The target is an RNA-binding protein from Bacillota.

Target sequence: MTGKERAALRAKANSLEPLFQIGKGGVTEAVIAQTETAYNTKELIKIKVLPQSSPVSAREAARILAEETKSDIIQVIGGVLVLFRVNEQLRKKEQAKKKRAVAAANPKPEKPYYAKMKTEKGALRSFSDKKSKER

Starting minibinder: SRAERLIRELRRLLASQPPEEYSNEVYELFAEVFGLARTEREARRIARAAARALADVGPPAVRIAGTFVERRLRRLQ

Predicted structure:
């Protein structure tokens, strides 16, 4: 991970709300699994460690969680820690979403008249999209 | 069985919460369920029972069960 990428992640993390809090149990199996589950829909996670009740510091919690979840530690400031892990499946979904949004914003003309006449009736939808059989 | 009773309780709790806001109690109950497994065979059996029982709750609940079985198997090795 480059220093530029790390700085970008820190900037993005500044606007995040803590996803959950670590209290008197410290970093338990439940906490680790909650972190793992969050990665199914996120790549960047902020967690608050409650200093009055937690047996471990935010830095120690971050170290344990990063090891257990194979994550990068992006930031530890005060009682707050930020972790990052690439989610390739989420990135593929975001790529597909961007392609769809671009296509909607800049619709291609339908195929030339000759190609349109070869399309089956009732689904005069463009079949330029790989799955344009909607309707 | 004890695992089946806990899984039913877990199912009931999950049905009352949105997946993005599952409480710490949900994760603690999952940990209790899979903590019953003392062998790889038991962990896999509990995972199958959870997957069947939670199927109609939705994919997020089933994925969480998968996370717990993976972690439990790792601990048992």

All structures and effects described here are computed predictions, judged at the binding interface, and none has been measured.

With asparagine in place of the binder's Ala31, predicted binding is weaker. This helix 2 alanine only grazes the target's Ala30, and the variant has no reliable docked position. A larger, polar side chain may be hard to fit so close to the target. The starting design stays as the template, the best design so far.

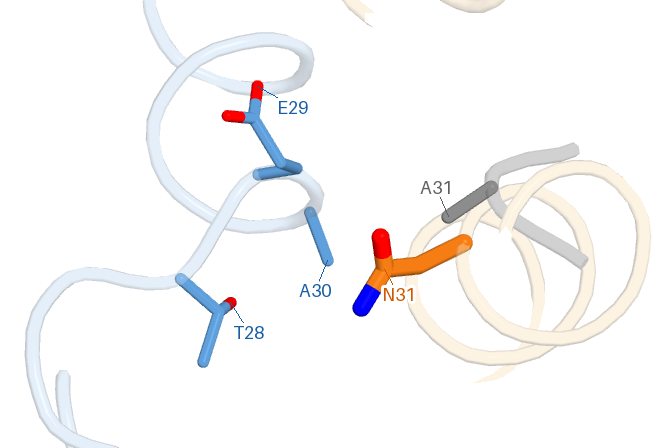
Asparagine in place of Ala31 near target Thr28, Glu29 and Ala30, with the old side chain gray, the new one orange and the target's residues blue. Throughout, dashed lines are the polar contacts of just the one model drawn; the description keeps to bonds found in a majority of the models.

Phenylalanine in place of Arg71, on binder helix 4, leaves the modelled interface about level. The arginine forms salt bridges with target Glu29 and Glu68 and rests against target Ile32. The ring instead lies against target Glu29, Ile32 and Ala33, while binder Arg74 picks up a salt bridge to Glu68. These gains plausibly offset the lost charge pairs. The template keeps its arginine.

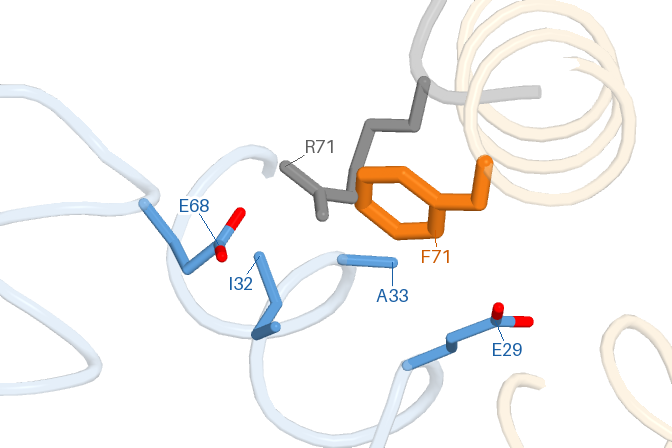
Phenylalanine in place of Arg71, with target Glu29, Ile32, Ala33 and Glu68.

Tyrosine in place of binder Ala31 is predicted to impair binding severely. The light touch on target Ala30 gives way to a complex that cannot be modelled with confidence. Asparagine and tyrosine both outsize alanine, and the bulkier one costs more, which suggests there is little room here.

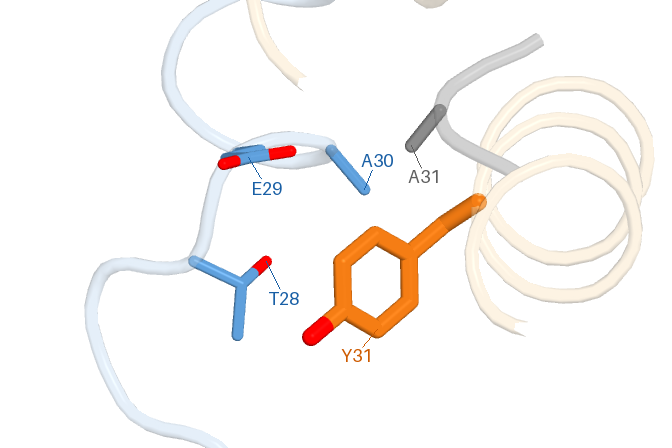
Tyrosine in place of Ala31, with target Thr28, Glu29 and Ala30.

When binder helix 4 takes lysine in place of Arg63 and tyrosine in place of Phe68, the modelled interface deteriorates sharply. Arg63 has no stable partner, whereas Phe68 covers target Ala30 and Ala33. A hydroxyl could be unwelcome against those methyl groups, but the variant's placement is uncertain and the two mutations cannot be separated here.

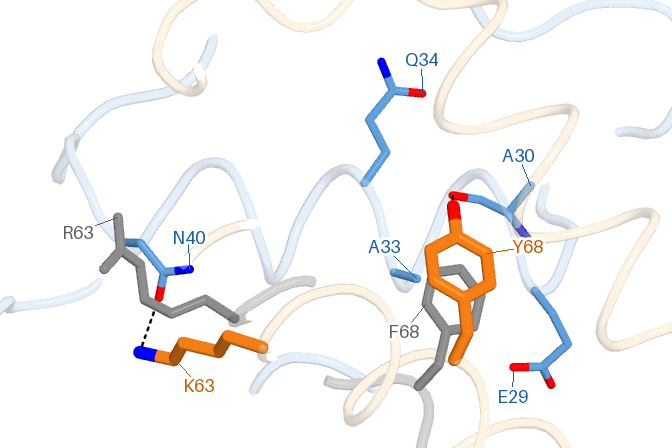
Tyrosine in place of Phe68 and lysine in place of Arg63, with target Glu29, Ala30, Ala33, Gln34 and Asn40.

Serine in place of Tyr27, together with asparagine in place of Phe68, makes predicted binding much weaker. Binder Tyr27 lies across target Ala30, Ala33, Gln34 and Thr37, sharing the alanines with binder Phe68. Small polar residues probably cannot cover this face of the target helix as the rings do, and no dependable complex emerges. Either mutation, or both, could be responsible.

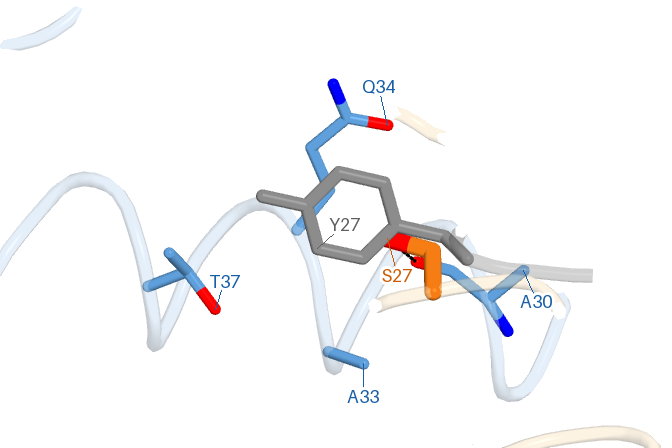
Serine in place of Tyr27, with target Ala30, Ala33, Gln34 and Thr37.

Predicted binding falls steeply with lysine in place of binder Arg71. The arginine reaches target Glu29, Glu68 and Ile32, but the lysine variant finds no convincing way to dock. Keeping the positive charge is evidently not enough. Since phenylalanine is tolerated, shape may matter, as arginine and phenylalanine both end in a flat group that lysine lacks.

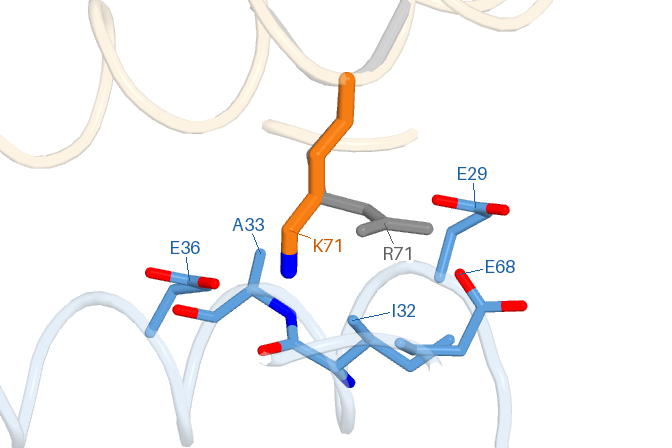
Lysine in place of Arg71, laid onto the template's pose, with target Glu29, Ile32, Ala33, Glu36 and Glu68.

The modelled interface deteriorates with threonine in place of Ile64 on binder helix 4. Isoleucine sits against target Thr37, and without it the docking becomes uncertain. Threonine is similarly branched but shorter and more polar, so it likely supplies too little nonpolar surface.

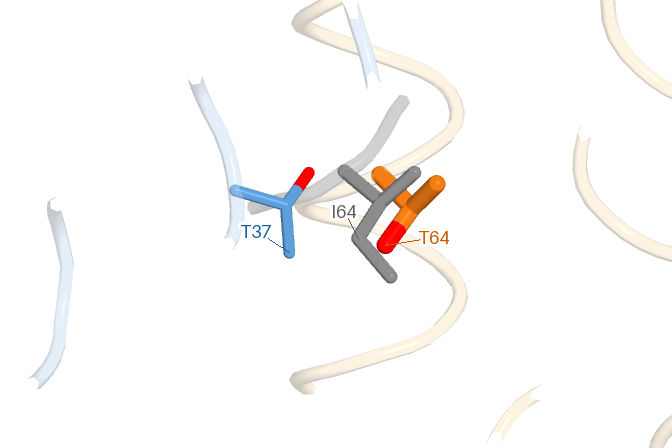
Threonine in place of Ile64, with target Thr37.

Tryptophan in place of binder Arg71 is predicted to impair binding greatly. No trustworthy arrangement replaces the arginine's contacts with target Glu29, Ile32 and Glu68. A flat side chain is therefore no guarantee, and the double ring may be too large for a space that accepts phenylalanine.

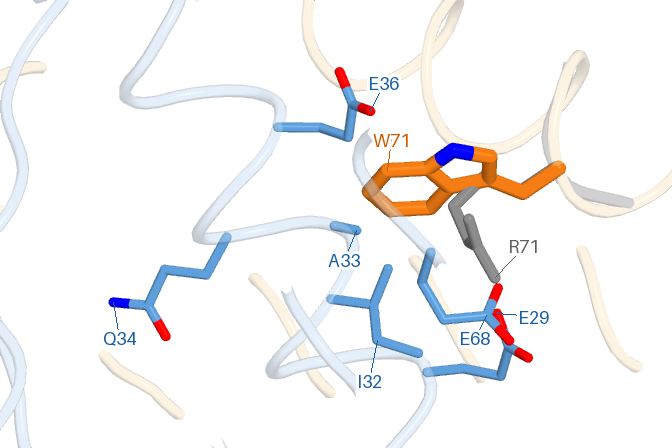
Tryptophan in place of Arg71, laid onto the template's pose, with target Glu29, Ile32, Ala33, Gln34, Glu36 and Glu68.

Isoleucine in place of Arg75, near the end of binder helix 4, makes little difference to predicted binding. Salt bridges to target Glu29 and Glu68 are exchanged for a nonpolar contact with Glu29. Charge pairs exposed to water often contribute little, which may apply here. The starting design is still the template.

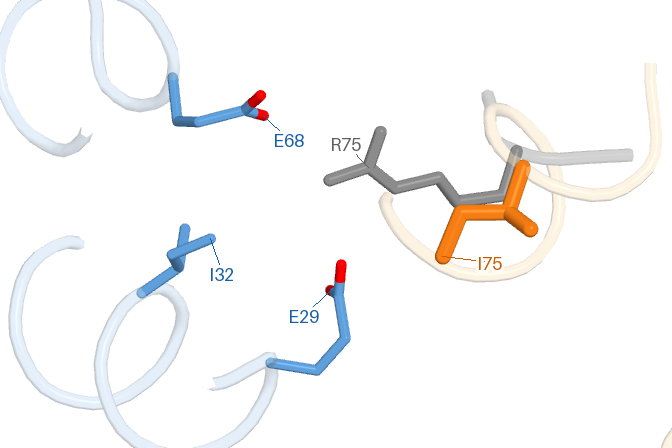
Isoleucine in place of Arg75, with target Glu29, Ile32 and Glu68.

Glutamine in place of binder Arg63 is predicted to improve binding. The arginine has no lasting contact with the target, and the neutral glutamine just brushes target Asn40. So faint a contact does not really explain the gain. This variant becomes the template.

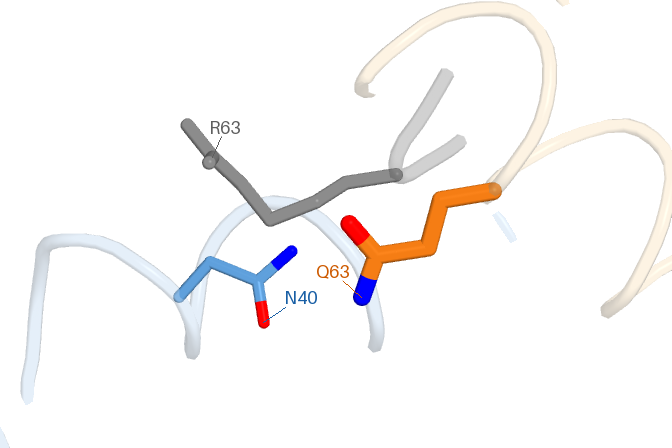
Glutamine in place of Arg63, with target Asn40.

With aspartate in place of Asn24 on binder helix 2, the modelled interface deteriorates. Both side chains hydrogen-bond to target Gln34, but binder Phe68 loses a contact that it makes with target Glu29 in the current template. A negative charge may be a poor match for this acidic target helix even when the hydrogen bond survives.

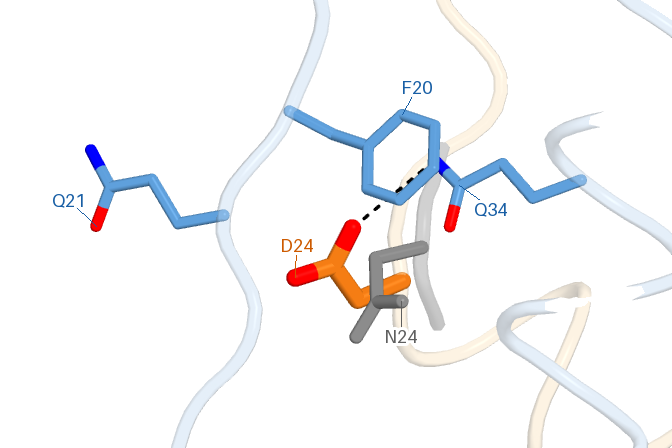
Aspartate in place of Asn24, with target Phe20, Gln21 and Gln34.

Lysine in place of Glu28, combined with glutamine in place of Arg71, leaves predicted binding much as it was. Binder position 28 only skims target Ala30 with either residue. Gln71 gives up the salt bridges, but stays against target Ile32 and hydrogen-bonds to the backbone of target Glu29 and Ala33.

The binder's neighbouring residues also adjust: Thr67 meets target Glu36, Arg72 forms a salt bridge to target Glu29, and Arg75 leans on that glutamate while Phe68 leaves it. The gains and losses seem to balance, though neither mutation is isolated. Neither is carried forward.

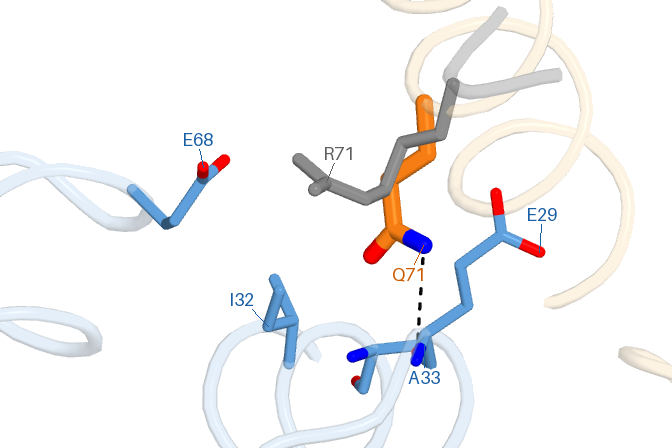
Glutamine in place of Arg71, with target Glu29, Ile32, Ala33 and Glu68.

Predicted binding is much stronger with isoleucine in place of Thr67 on binder helix 4. In the template, threonine hardly reaches target Ala33, whereas isoleucine settles against both Ala33 and target Glu36. The longer, nonpolar side chain probably fills a gap over the alanine's methyl group and the glutamate's carbon stem. This mirrors the loss seen for the reverse exchange at binder position 64, one turn away. Ile67 joins Gln63 in the template.

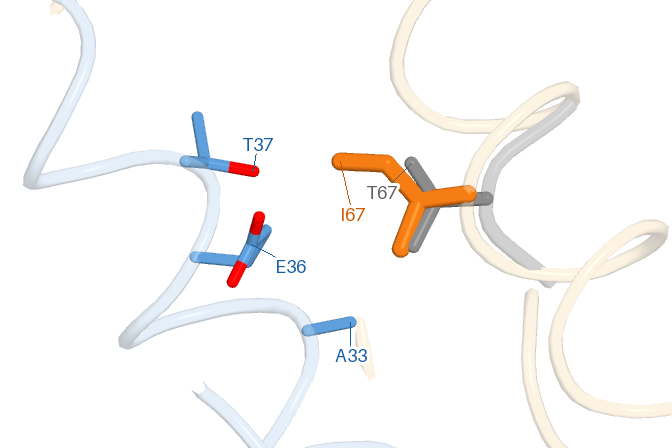
Isoleucine in place of Thr67, with target Ala33, Glu36 and Thr37.

The modelled interface holds steady with glutamine in place of binder Arg75. A hydrogen bond to target Glu29 replaces the salt bridges to target Glu29 and Glu68. As with isoleucine, the charge at this position appears dispensable. The template is unchanged.

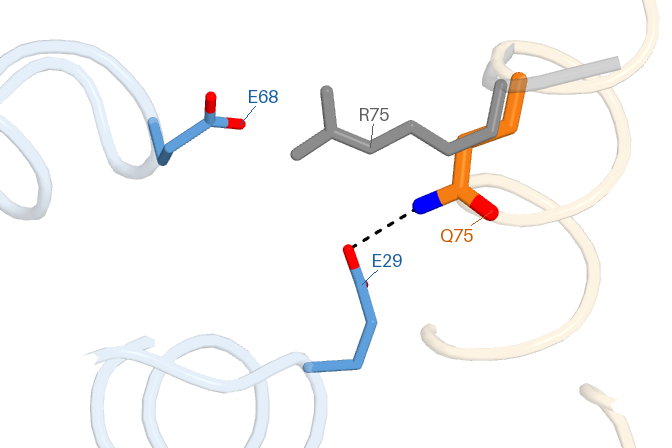
Glutamine in place of Arg75, with target Glu29 and Glu68.

Histidine in place of Arg74 on binder helix 4 has no appreciable effect on predicted binding. Neither residue engages the target consistently, and binder Phe68 slips off target Glu29 at no apparent cost. Losing that contact is thus unlikely to be the whole explanation for the Asp24 result. Arg74 stays in the template.

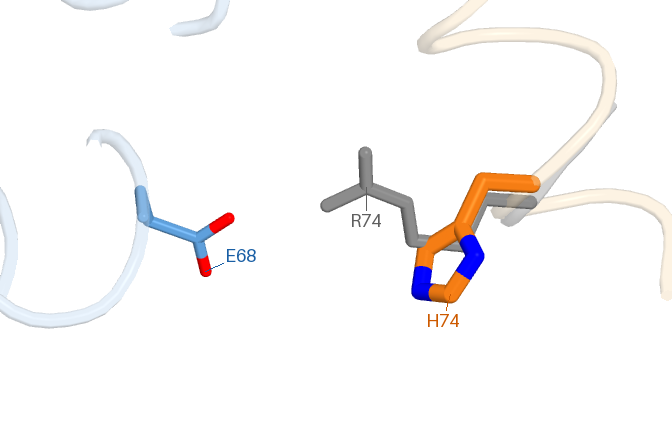
Histidine in place of Arg74, with target Glu68.

Methionine in place of Tyr27, along with lysine in place of Arg75, is predicted to impair binding heavily. The binder gives up the ring that spans target Ala30, Ala33, Gln34 and Thr37, as well as the arginine paired with target Glu29 and Glu68, and cannot be placed reliably. Because position 75 accepts isoleucine and glutamine, the lost tyrosine is the likelier cause, although neither mutation is tested alone.

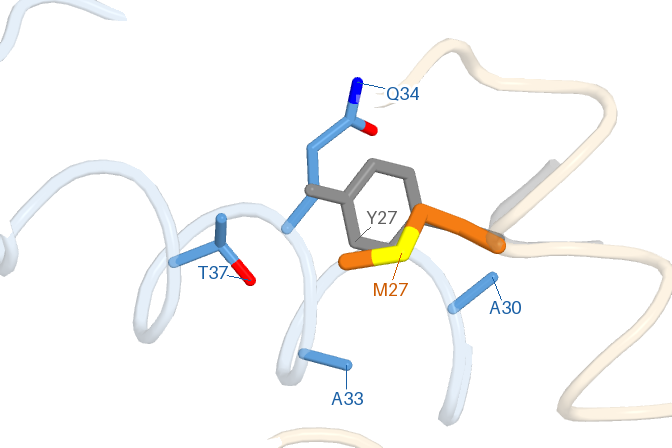
Methionine in place of Tyr27, with target Ala30, Ala33, Gln34 and Thr37.

Tyrosine in place of binder Phe68, this time by itself, causes the modelled interface to deteriorate badly. Phenylalanine nestles against target Glu29, Ala30 and Ala33, while the variant yields no credible docking. The only addition is a hydroxyl, which may clash or be buried without a hydrogen-bonding partner. This mutation could also account for the earlier loss when it was paired with Lys63.

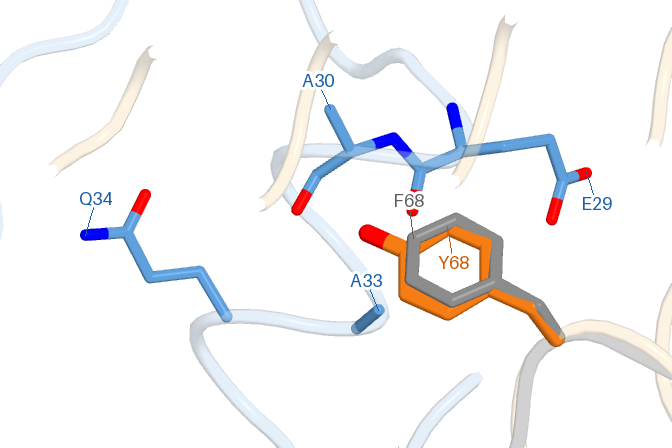
Tyrosine in place of Phe68, laid onto the template's pose, with target Glu29, Ala30, Ala33 and Gln34.

With threonine in place of Asn24 and proline in place of Glu40, predicted binding is stronger. Binder Thr24 keeps the hydrogen bond to target Gln34 without adding charge, and binder Ala31 now sits firmly against target Ala30. Position 40, in binder helix 3, makes no regular target contact before or after, so any effect of the proline is presumably indirect. The gain cannot be assigned to either mutation, and both enter the template.

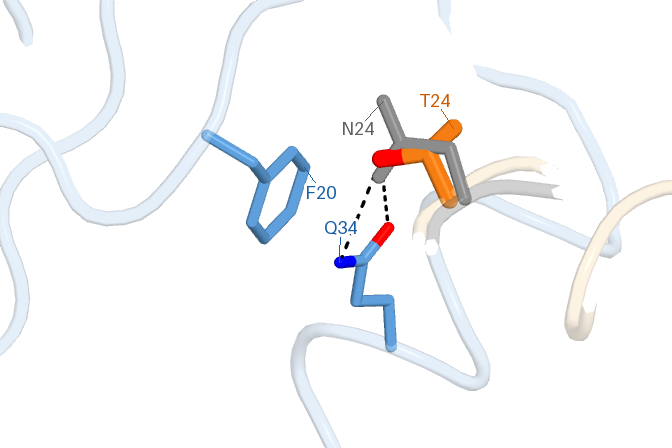
Threonine in place of Asn24, with target Phe20 and Gln34.

That variant is the best overall, carrying Thr24, Pro40, Gln63 and Ile67. Its interface is modelled with confidence, and its predicted binding is far stronger than that of the starting design.

Final minibinder: SRAERLIRELRRLLASQPPEEYSTEVYELFAEVFGLARTPREARRIARAAARALADVGPPAVQIAGIFVERRLRRLQ

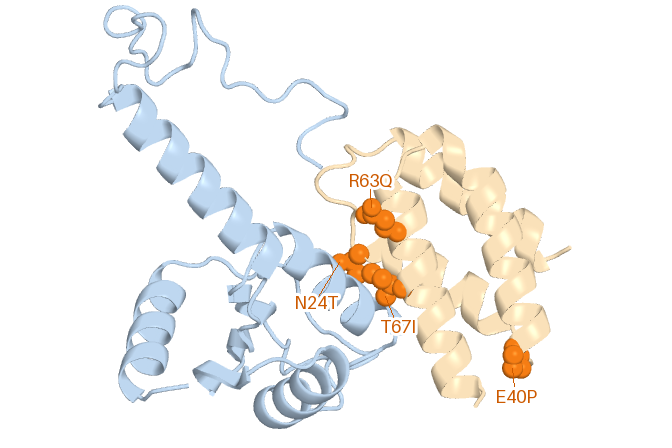
The whole final complex, with the target pale blue, the binder pale orange and the side chains that differ from the start as orange spheres.

For this target, the predictions favor close, largely nonpolar coverage of the helix running from its Glu29 to Thr37, supplied by binder helices 2 and 4. Binder Tyr27 and Phe68 lay their rings over the target's Ala30 and Ala33, while Ile64 covers target Thr37 and Ile67 covers target Ala33 and Glu36. Avoid threonine at either isoleucine position and tyrosine at 68. Tyr27 is worth keeping, though it is only ever replaced alongside another mutation.

Around that core, the predictions favor a small residue at binder position 31, where asparagine and tyrosine both fare poorly, and a neutral hydrogen-bonding residue at 24 to meet target Gln34, rather than aspartate. Glutamine is preferred to arginine at binder position 63, for reasons the contacts leave unclear.

Salt bridges to the target's Glu29 and Glu68 appear replaceable. Binder position 71 seems to need a side chain that fits against target Ile32: arginine and phenylalanine serve, as does glutamine when accompanied by Lys28, but lysine and tryptophan should be avoided. Binder positions 74 and 75 tolerate the single mutations tried, and the largest predicted gain comes from adding nonpolar contact beside the target's Ala33.